# Designing a minibinder against a KTSC domain-containing protein

The target was a KTSC domain-containing protein from Methanobacteriales.

Target sequence: MAVDWIRIRDVLGAEHTYTTGPRGNAIDIRVSERKITVTYLRNGTPAQMVFLKSNIVYYEYSSEHLRKKYERQV

Starting binder: MKLKLSKKQERAIDNFLDALEQNPPGVRGAIVEIDLPGARTINLYLPRPPSPEERAEIERRARKYGLQVEIRLRKAA

Computed backbone of the complex, before any changes:
Amino acid sequence: MAVDWIRIRDVLGAEHTYTTGPRGNAIDIRVSERKITVTYLRNGTPAQMVFLKSNIVYYEYSSEHLRKKYERQV
Amino acid sequence: MKLKLSKKQERAIDNFLDALEQNPPGVRGAIVEIDLPGARTINLYLPRPPSPEERAEIERRARKYGLQVEIRLRKAA
Repeated sequence: MAVDWIRIRDVLGAEHTYTTGPRGNAIDIRVSERKITVTYLRNGTPAQMVFLKSNIVYYEYSSEHLRKKYERQV
Repeated sequence: MKLKLSKKQERAIDNFLDALEQNPPGVRGAIVEIDLPGARTINLYLPRPPSPEERAEIERRARKYGLQVEIRLRKAA
């Protein structure tokens, strides 16, 4: 499931925030059952950051379609 | 510029991640990063340096799926 932005709080207390779009820091953000995958440019080179949901205290995200279609998130 | 993993690469990485979660050798709070050109090396960011035994097990699990792991330290929050 692709999302427009995400905020992740991990089990070590760090927060990670990513936003897609022309002014954002990510190319693509995907939320799946077990992980969150963020594709971005690291010094001009593409990379993927992967957050395992088992290491996440909570996350929140936004999408125009999800405002009209509420779903439970883990 | 390559922005996607092949299905074979994706399966290998998913298998490695599953193995890390089932019997984590000191990987609580780990973050994984994949360099998409080539997608041969996984950067594993750990909250503290692993012991020699933990490092060997992490590397062994990665080799099982054809991956190389570069262990790095997470910055403190």

All structures and binding outcomes here were computed, not measured.

## Round 1

The modeled complex suggested that Leu3→Phe/Val32→Leu/Asp35→Pro/Leu36→Lys tightened binding relative to the starting binder. In the binder's N-terminal loop, Leu3 had packed only against target Pro46, whereas the larger Phe also reached Thr39, Ala47 and Gln48. In the binder's first strand, Leu32 kept the backbone hydrogen bond to target Val50 and added side-chain packing there.

The added packing probably outweighed losses in the following loop: Asp35's salt bridge to target Arg42, and Leu36's packing and backbone bond around target Pro46. All four mutations were carried forward, none individually credited.

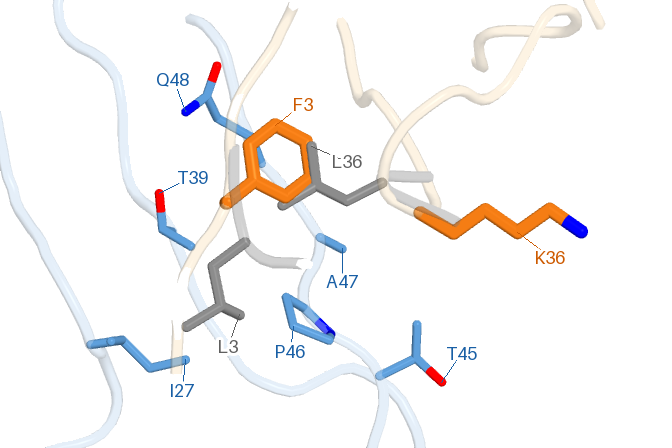
Leu3→Phe and Leu36→Lys near target Thr39 and Pro46–Gln48, with old side chains gray, new ones orange and target residues blue. In every panel, a dashed line is a polar contact in that particular model; the text counts only contacts that most of the models share.

## Round 2

Glu21→Asn/Arg74→Leu was predicted to reduce binding compared with the best design so far. On the binder's first helix, Asn21 hydrogen-bonded to target Ser54 and Asn55 but lacked Glu's packing against Leu52. Near the binder's C-terminus, uncharged Leu74 could not replace Arg's salt bridge to target Asp10. Either loss may have mattered, and the pair was dropped.

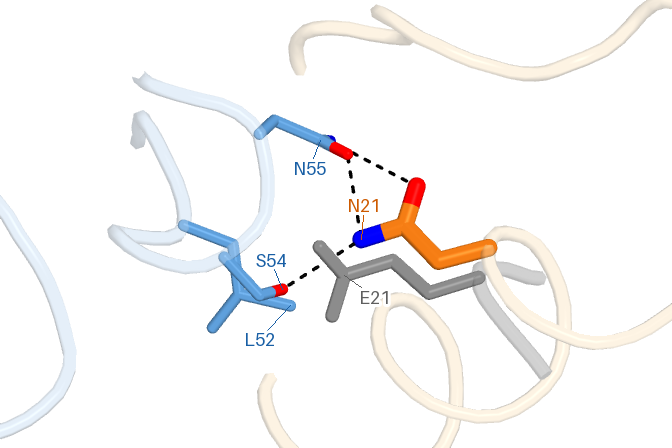
Glu21→Asn near target Leu52, Ser54 and Asn55, with the old binder laid onto the new pose.

## Round 3

With Glu21→Asp/Leu32→Arg, the modeled association seemed to deteriorate sharply. The shorter Asp21 traded contacts with target Leu52 and Ser54 for a hydrogen bond to Asn55. Binder Arg32 kept its backbone bond to target Val50 but no longer packed against it, suggesting that a charged side chain suited this hydrophobic spot poorly. Neither mutation was kept.

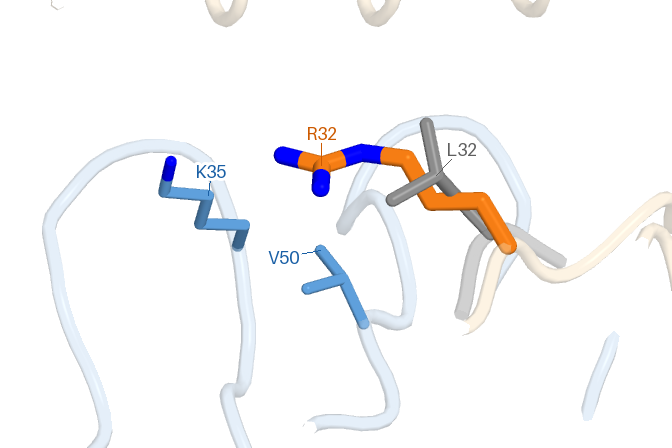
Leu32→Arg near target Lys35 and Val50.

## Round 4

Modeling suggested that Arg28→Leu/Leu32→Phe/Ile34→Val/Ala77→His loosened binding. Binder loop residue 28 still packed against target Val11, strand residues 32 and 34 kept their contacts with target Val50 and Gln48, and the C-terminal residue remained unengaged. The contacts did not explain the decline, and the set was discarded.

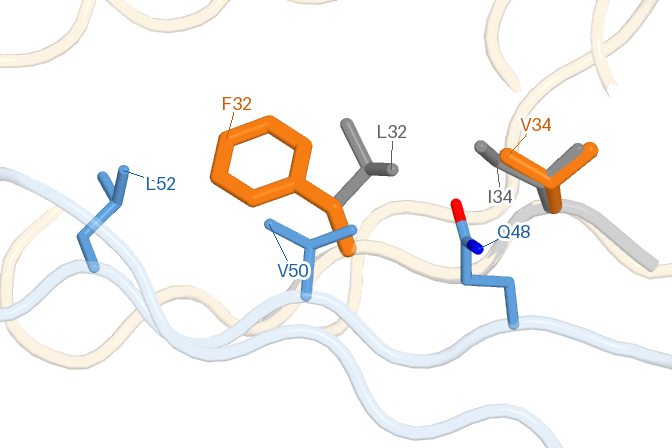
Leu32→Phe and Ile34→Val near target Gln48, Val50 and Leu52.

## Round 5

For Lys2→Met/Arg28→Met/Ile31→Asp/Arg74→His, the prediction was reduced binding. Binder Asp31 still lay against target Met49 and Phe51, but brought a negative charge to that hydrophobic patch, close to target Asp10. His74 also gave up the salt bridge to Asp10, so electrostatics plausibly contributed. Met28 only grazed target Val11 and Asn55, and Met2 made no lasting contact. The round 1 design stayed.

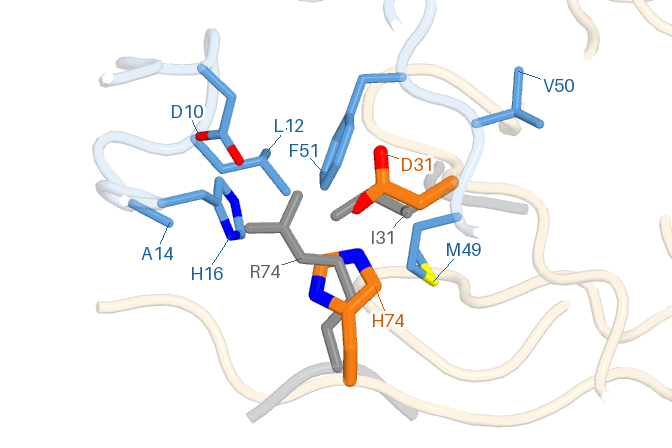
Ile31→Asp and Arg74→His near target Asp10, Leu12, Met49 and Phe51.

## Round 6

With Phe3→Leu/Val27→Lys/Ala30→Pro/Leu32→Arg, the predicted association deteriorated greatly. No reliable complex emerged, so new contacts could not be assessed. The set replaced both side chains that had gained packing in round 1. Proline, lacking an amide hydrogen, might also have disturbed binder Ala30's backbone bond to target Asn55. It was rejected.

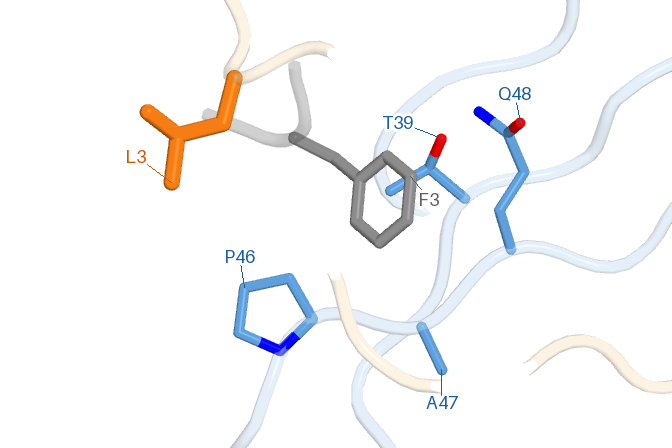
Phe3→Leu near target Thr39 and Pro46–Gln48, with the variant laid onto the earlier design's pose.

## Round 7

The model suggested that Glu21→Pro/Arg28→Asn/Ala30→Ser/Pro37→Asn loosened binding substantially. Binder Pro21 lost the contacts with target Leu52 and Ser54 and may have distorted its own helix. In the binder's loops, Asn28 merely brushed target Val11, Ser30 retained the backbone bond to target Asn55, and Asn37 lost a faint contact with target Thr45 and Pro46. None was retained.

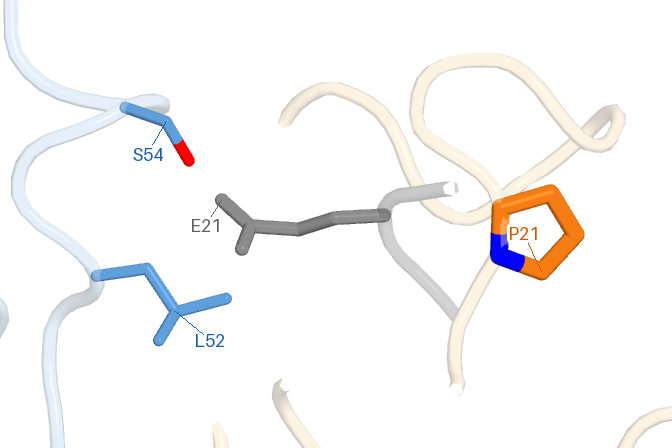
Glu21→Pro near target Leu52 and Ser54.

## Round 8

Phe3→Leu/Arg28→Gly/Leu32→Arg/Glu33→Arg was predicted to reduce binding severely, and the binder could not be placed reliably. Its strand residue Glu33 had formed a salt bridge with target Arg42, hydrogen-bonded to Tyr40 and packed against Met49. Reversing that charge was one plausible cause, alongside replacing side chains that had packed on target Pro46, Val11 and Val50. The set was dropped.

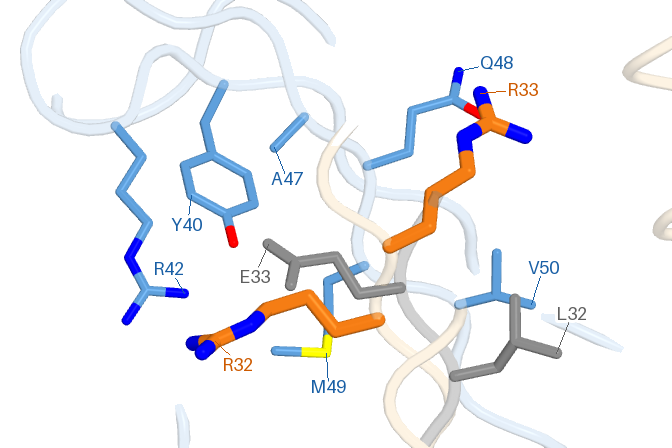
Leu32→Arg and Glu33→Arg near target Tyr40, Arg42, Met49 and Val50.

## Round 9

With Leu17→His/Glu33→Arg/Ile34→Val/Arg74→Lys, the computed association seemed to worsen greatly. Binder Arg33 still contacted target Tyr40 and Met49, but now put a positive charge beside Arg42, making repulsion a likely contributor. Helix residue His17 stayed against target Leu52 and added a hydrogen bond to Asn55, while Val34 and Lys74 preserved their predecessors' bonds. Binder Met1, Glu21 and Leu32 also lost packing. The variant was discarded.

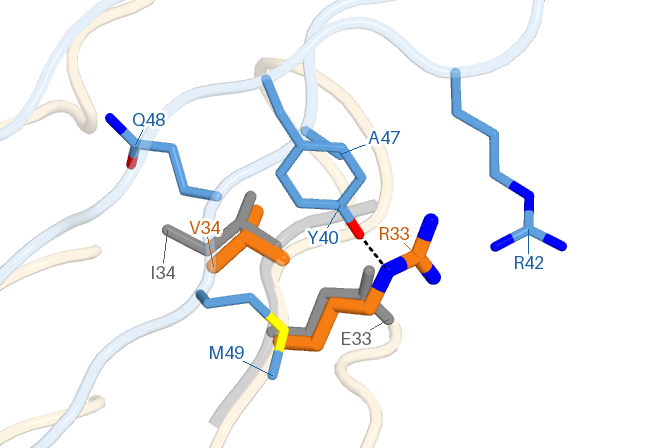
Glu33→Arg and Ile34→Val near target Tyr40, Arg42, Gln48 and Met49.

## Round 10

Modeling indicated that Phe3→Tyr/Ile34→Ala/Pro35→Arg/Arg74→Lys loosened binding drastically, leaving no dependable pose. Tyr3 added a hydroxyl to the ring that had packed around target Pro46, Ala34 shrank a binder strand side chain, and Arg35 introduced positive charge where Pro had skimmed target Arg42. These possible causes could not be separated, and nothing was kept.

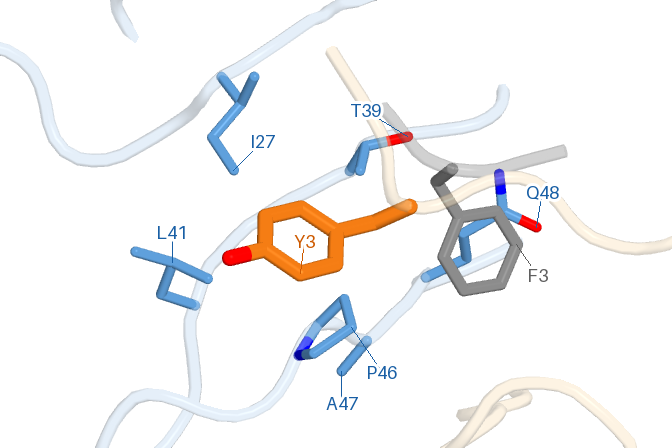
Phe3→Tyr near target Ile27, Thr39, Leu41 and Pro46.

## Round 11

The prediction for Phe3→Leu/Asp14→Tyr/Glu21→Lys/Pro35→Ala was much weaker binding. Binder Leu3 no longer reached target Thr39. On the helix, Tyr14 swapped a salt bridge to target Lys35 for packing, Lys21 contacted target Ser54 but not Leu52, and unchanged Asp18 lost its bridge to target Arg34.

A less acidic helix probably suited this basic patch poorly, although binder Glu10 picked up Lys35 and Ala35 packed against target Arg42. The set was rejected.

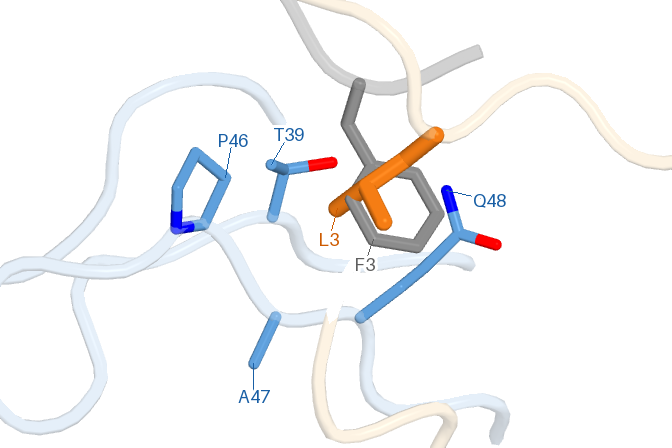
Phe3→Leu near target Thr39, Pro46, Ala47 and Gln48.

## Round 12

With Glu33→Ser/Ile34→Leu, the modeled association seemed to deteriorate markedly. Short, neutral Ser33 hydrogen-bonded to the backbone of target Gln48 but lost Tyr40, Arg42 and Met49. Binder Leu34 kept its backbone bond to Gln48 and gained packing there. Losing Glu33 thus looked the likelier cause, consistent with the Arg33 variants, and the pair was dropped.

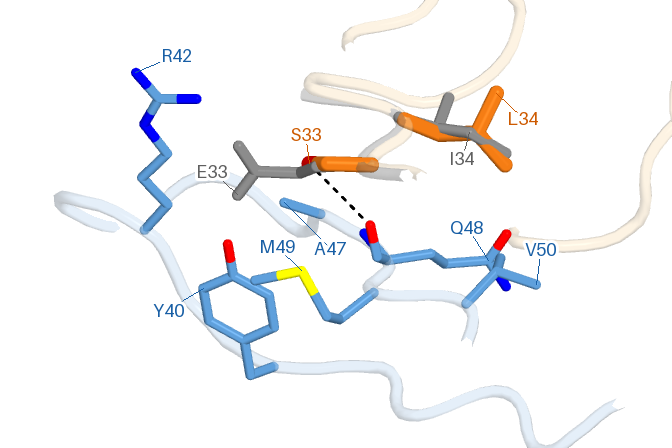
Glu33→Ser and Ile34→Leu near target Tyr40, Arg42, Gln48 and Met49.

## Round 13

The modeled complex suggested that Glu21→His/Leu32→Phe loosened binding. Binder His21 contacted target Ser54 but left Leu52. Phe32 kept its backbone bond while its packing shifted from target Val50 to Leu52. Together with round 4, this hinted that the ring fitted less well than Leu, though it was never tested alone. Neither mutation was kept.

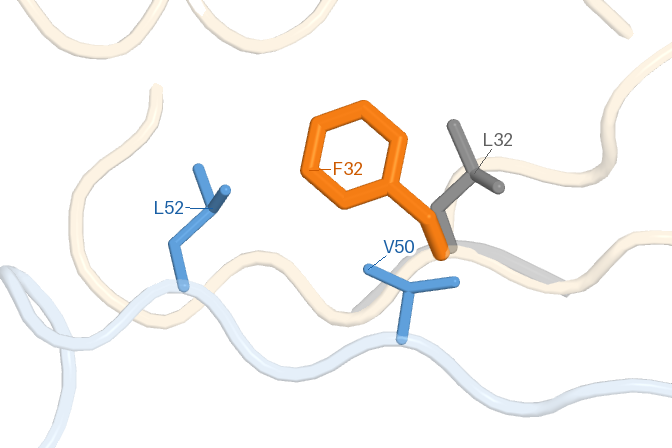
Leu32→Phe near target Val50 and Leu52.

## Round 14

Leu32→Arg/Glu33→Arg was predicted to reduce binding severely, and no trustworthy pose was found. These mutations had also appeared in round 8, and here they sufficed without the others. Positive charges in the binder positions facing hydrophobic target Val50 and basic Arg42 probably undermined the strand pairing. The round 1 design remained the best so far.

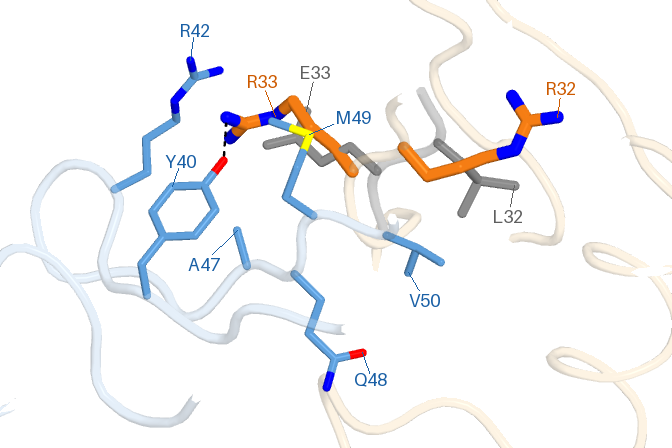
Leu32→Arg and Glu33→Arg near target Tyr40, Arg42 and Ala47–Val50.

## Round 15

With Lys2→Met/Asp14→Glu, the predicted association seemed to hold. Binder Glu14 preserved the salt bridge to target Lys35, suggesting that either acid could serve, and Met2, like Lys, only grazed target Pro46. The pair was not adopted.

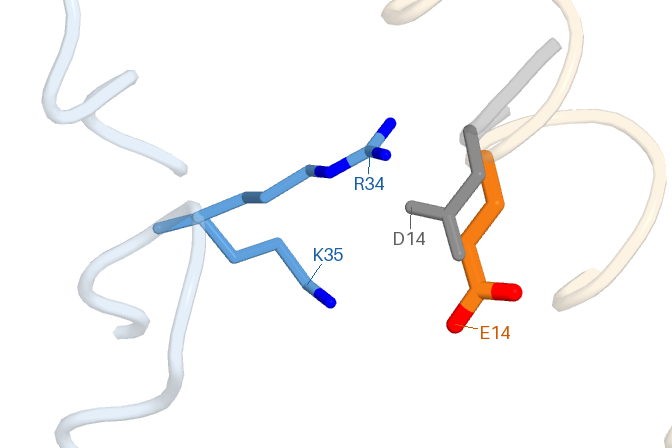
Asp14→Glu near target Arg34 and Lys35.

## Round 16

The model suggested that Asp18→Glu/Val27→Thr tightened binding. The longer Glu18 kept the binder helix's salt bridge to target Arg34, and loop residue Thr27 lightly touched target Asn55, where Val had made no lasting contact. Binder Leu17 gained packing against target Val50 and Leu20 against Leu52, while Glu21 lost Leu52 and Ser54.

The helix may have settled more closely onto the hydrophobic strand, though neither mutation was isolated. Both were carried forward.

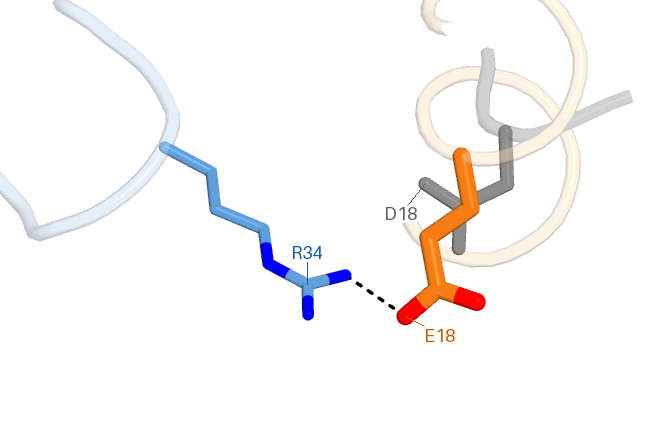
Asp18→Glu near target Arg34.

## Round 17

Lys2→Asn/Gln9→Glu was predicted to leave binding about unchanged from the round 16 design. Neither new residue contacted the target steadily, and Lys2 had only brushed target Pro46, so little was apparently at stake. Binder Glu21 regained packing against target Leu52 without evident benefit. The pair was not adopted.

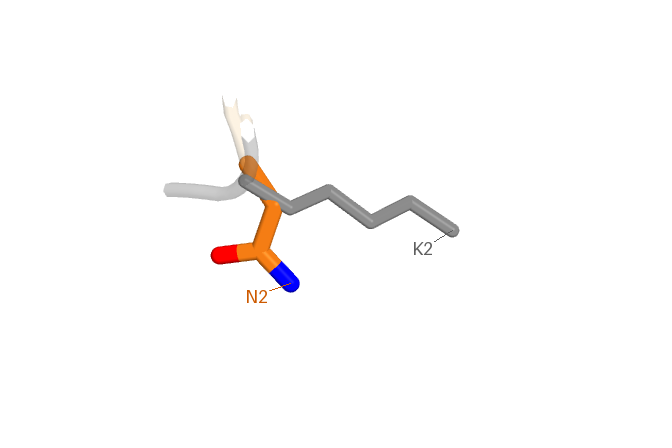
Lys2→Asn, with no target residue close enough to be drawn.

## Final design and what the target favors

The best design overall came from round 16. It carried Leu3→Phe/Asp18→Glu/Val27→Thr/Val32→Leu/Asp35→Pro/Leu36→Lys, had a confidently modeled interface, and was predicted to bind better than the starting binder.

Final binder: MKFKLSKKQERAIDNFLEALEQNPPGTRGAILEIPKPGARTINLYLPRPPSPEERAEIERRARKYGLQVEIRLRKAA

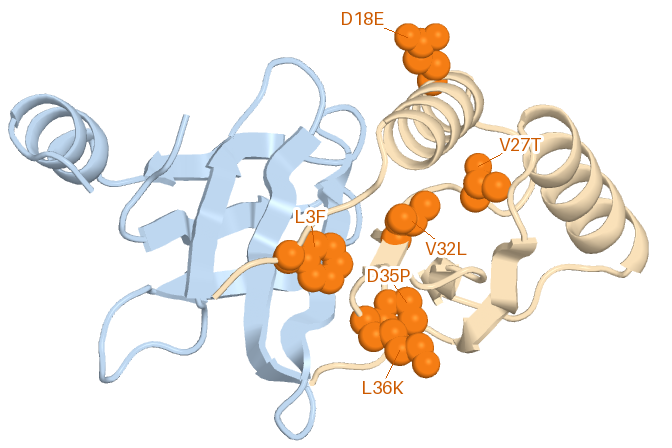
The final complex, with the target pale blue, the binder pale orange and side chains that differ from the start as orange spheres.

The predictions favored a binder strand paired with the target's Gln48–Val50 strand through the backbones of binder residues 32 and 34. Its preferred side chains were hydrophobic Ile31 against target Phe51, Leu32 against Val50, and acidic Glu33 reaching Tyr40, Arg42 and Met49. Phe3 extended the packing over target Thr39 and Pro46–Gln48, while helix residues Leu17 and Leu20 covered target Leu52.

The modeled complexes also favored complementary charges: acids at binder positions 14 and 18 for target Lys35 and Arg34, and Arg74 for target Asp10. Binder position 2 appeared tolerant. Every variant replacing Glu21 fared worse, although its shifting contacts left the reason unclear.

Because mutations came in groups, these preferences remained inferences. The predictions argued most against Arg at binder position 32 and the loss of Glu33, and more tentatively against replacing Phe3, placing an acid at 31 or putting Phe at 32.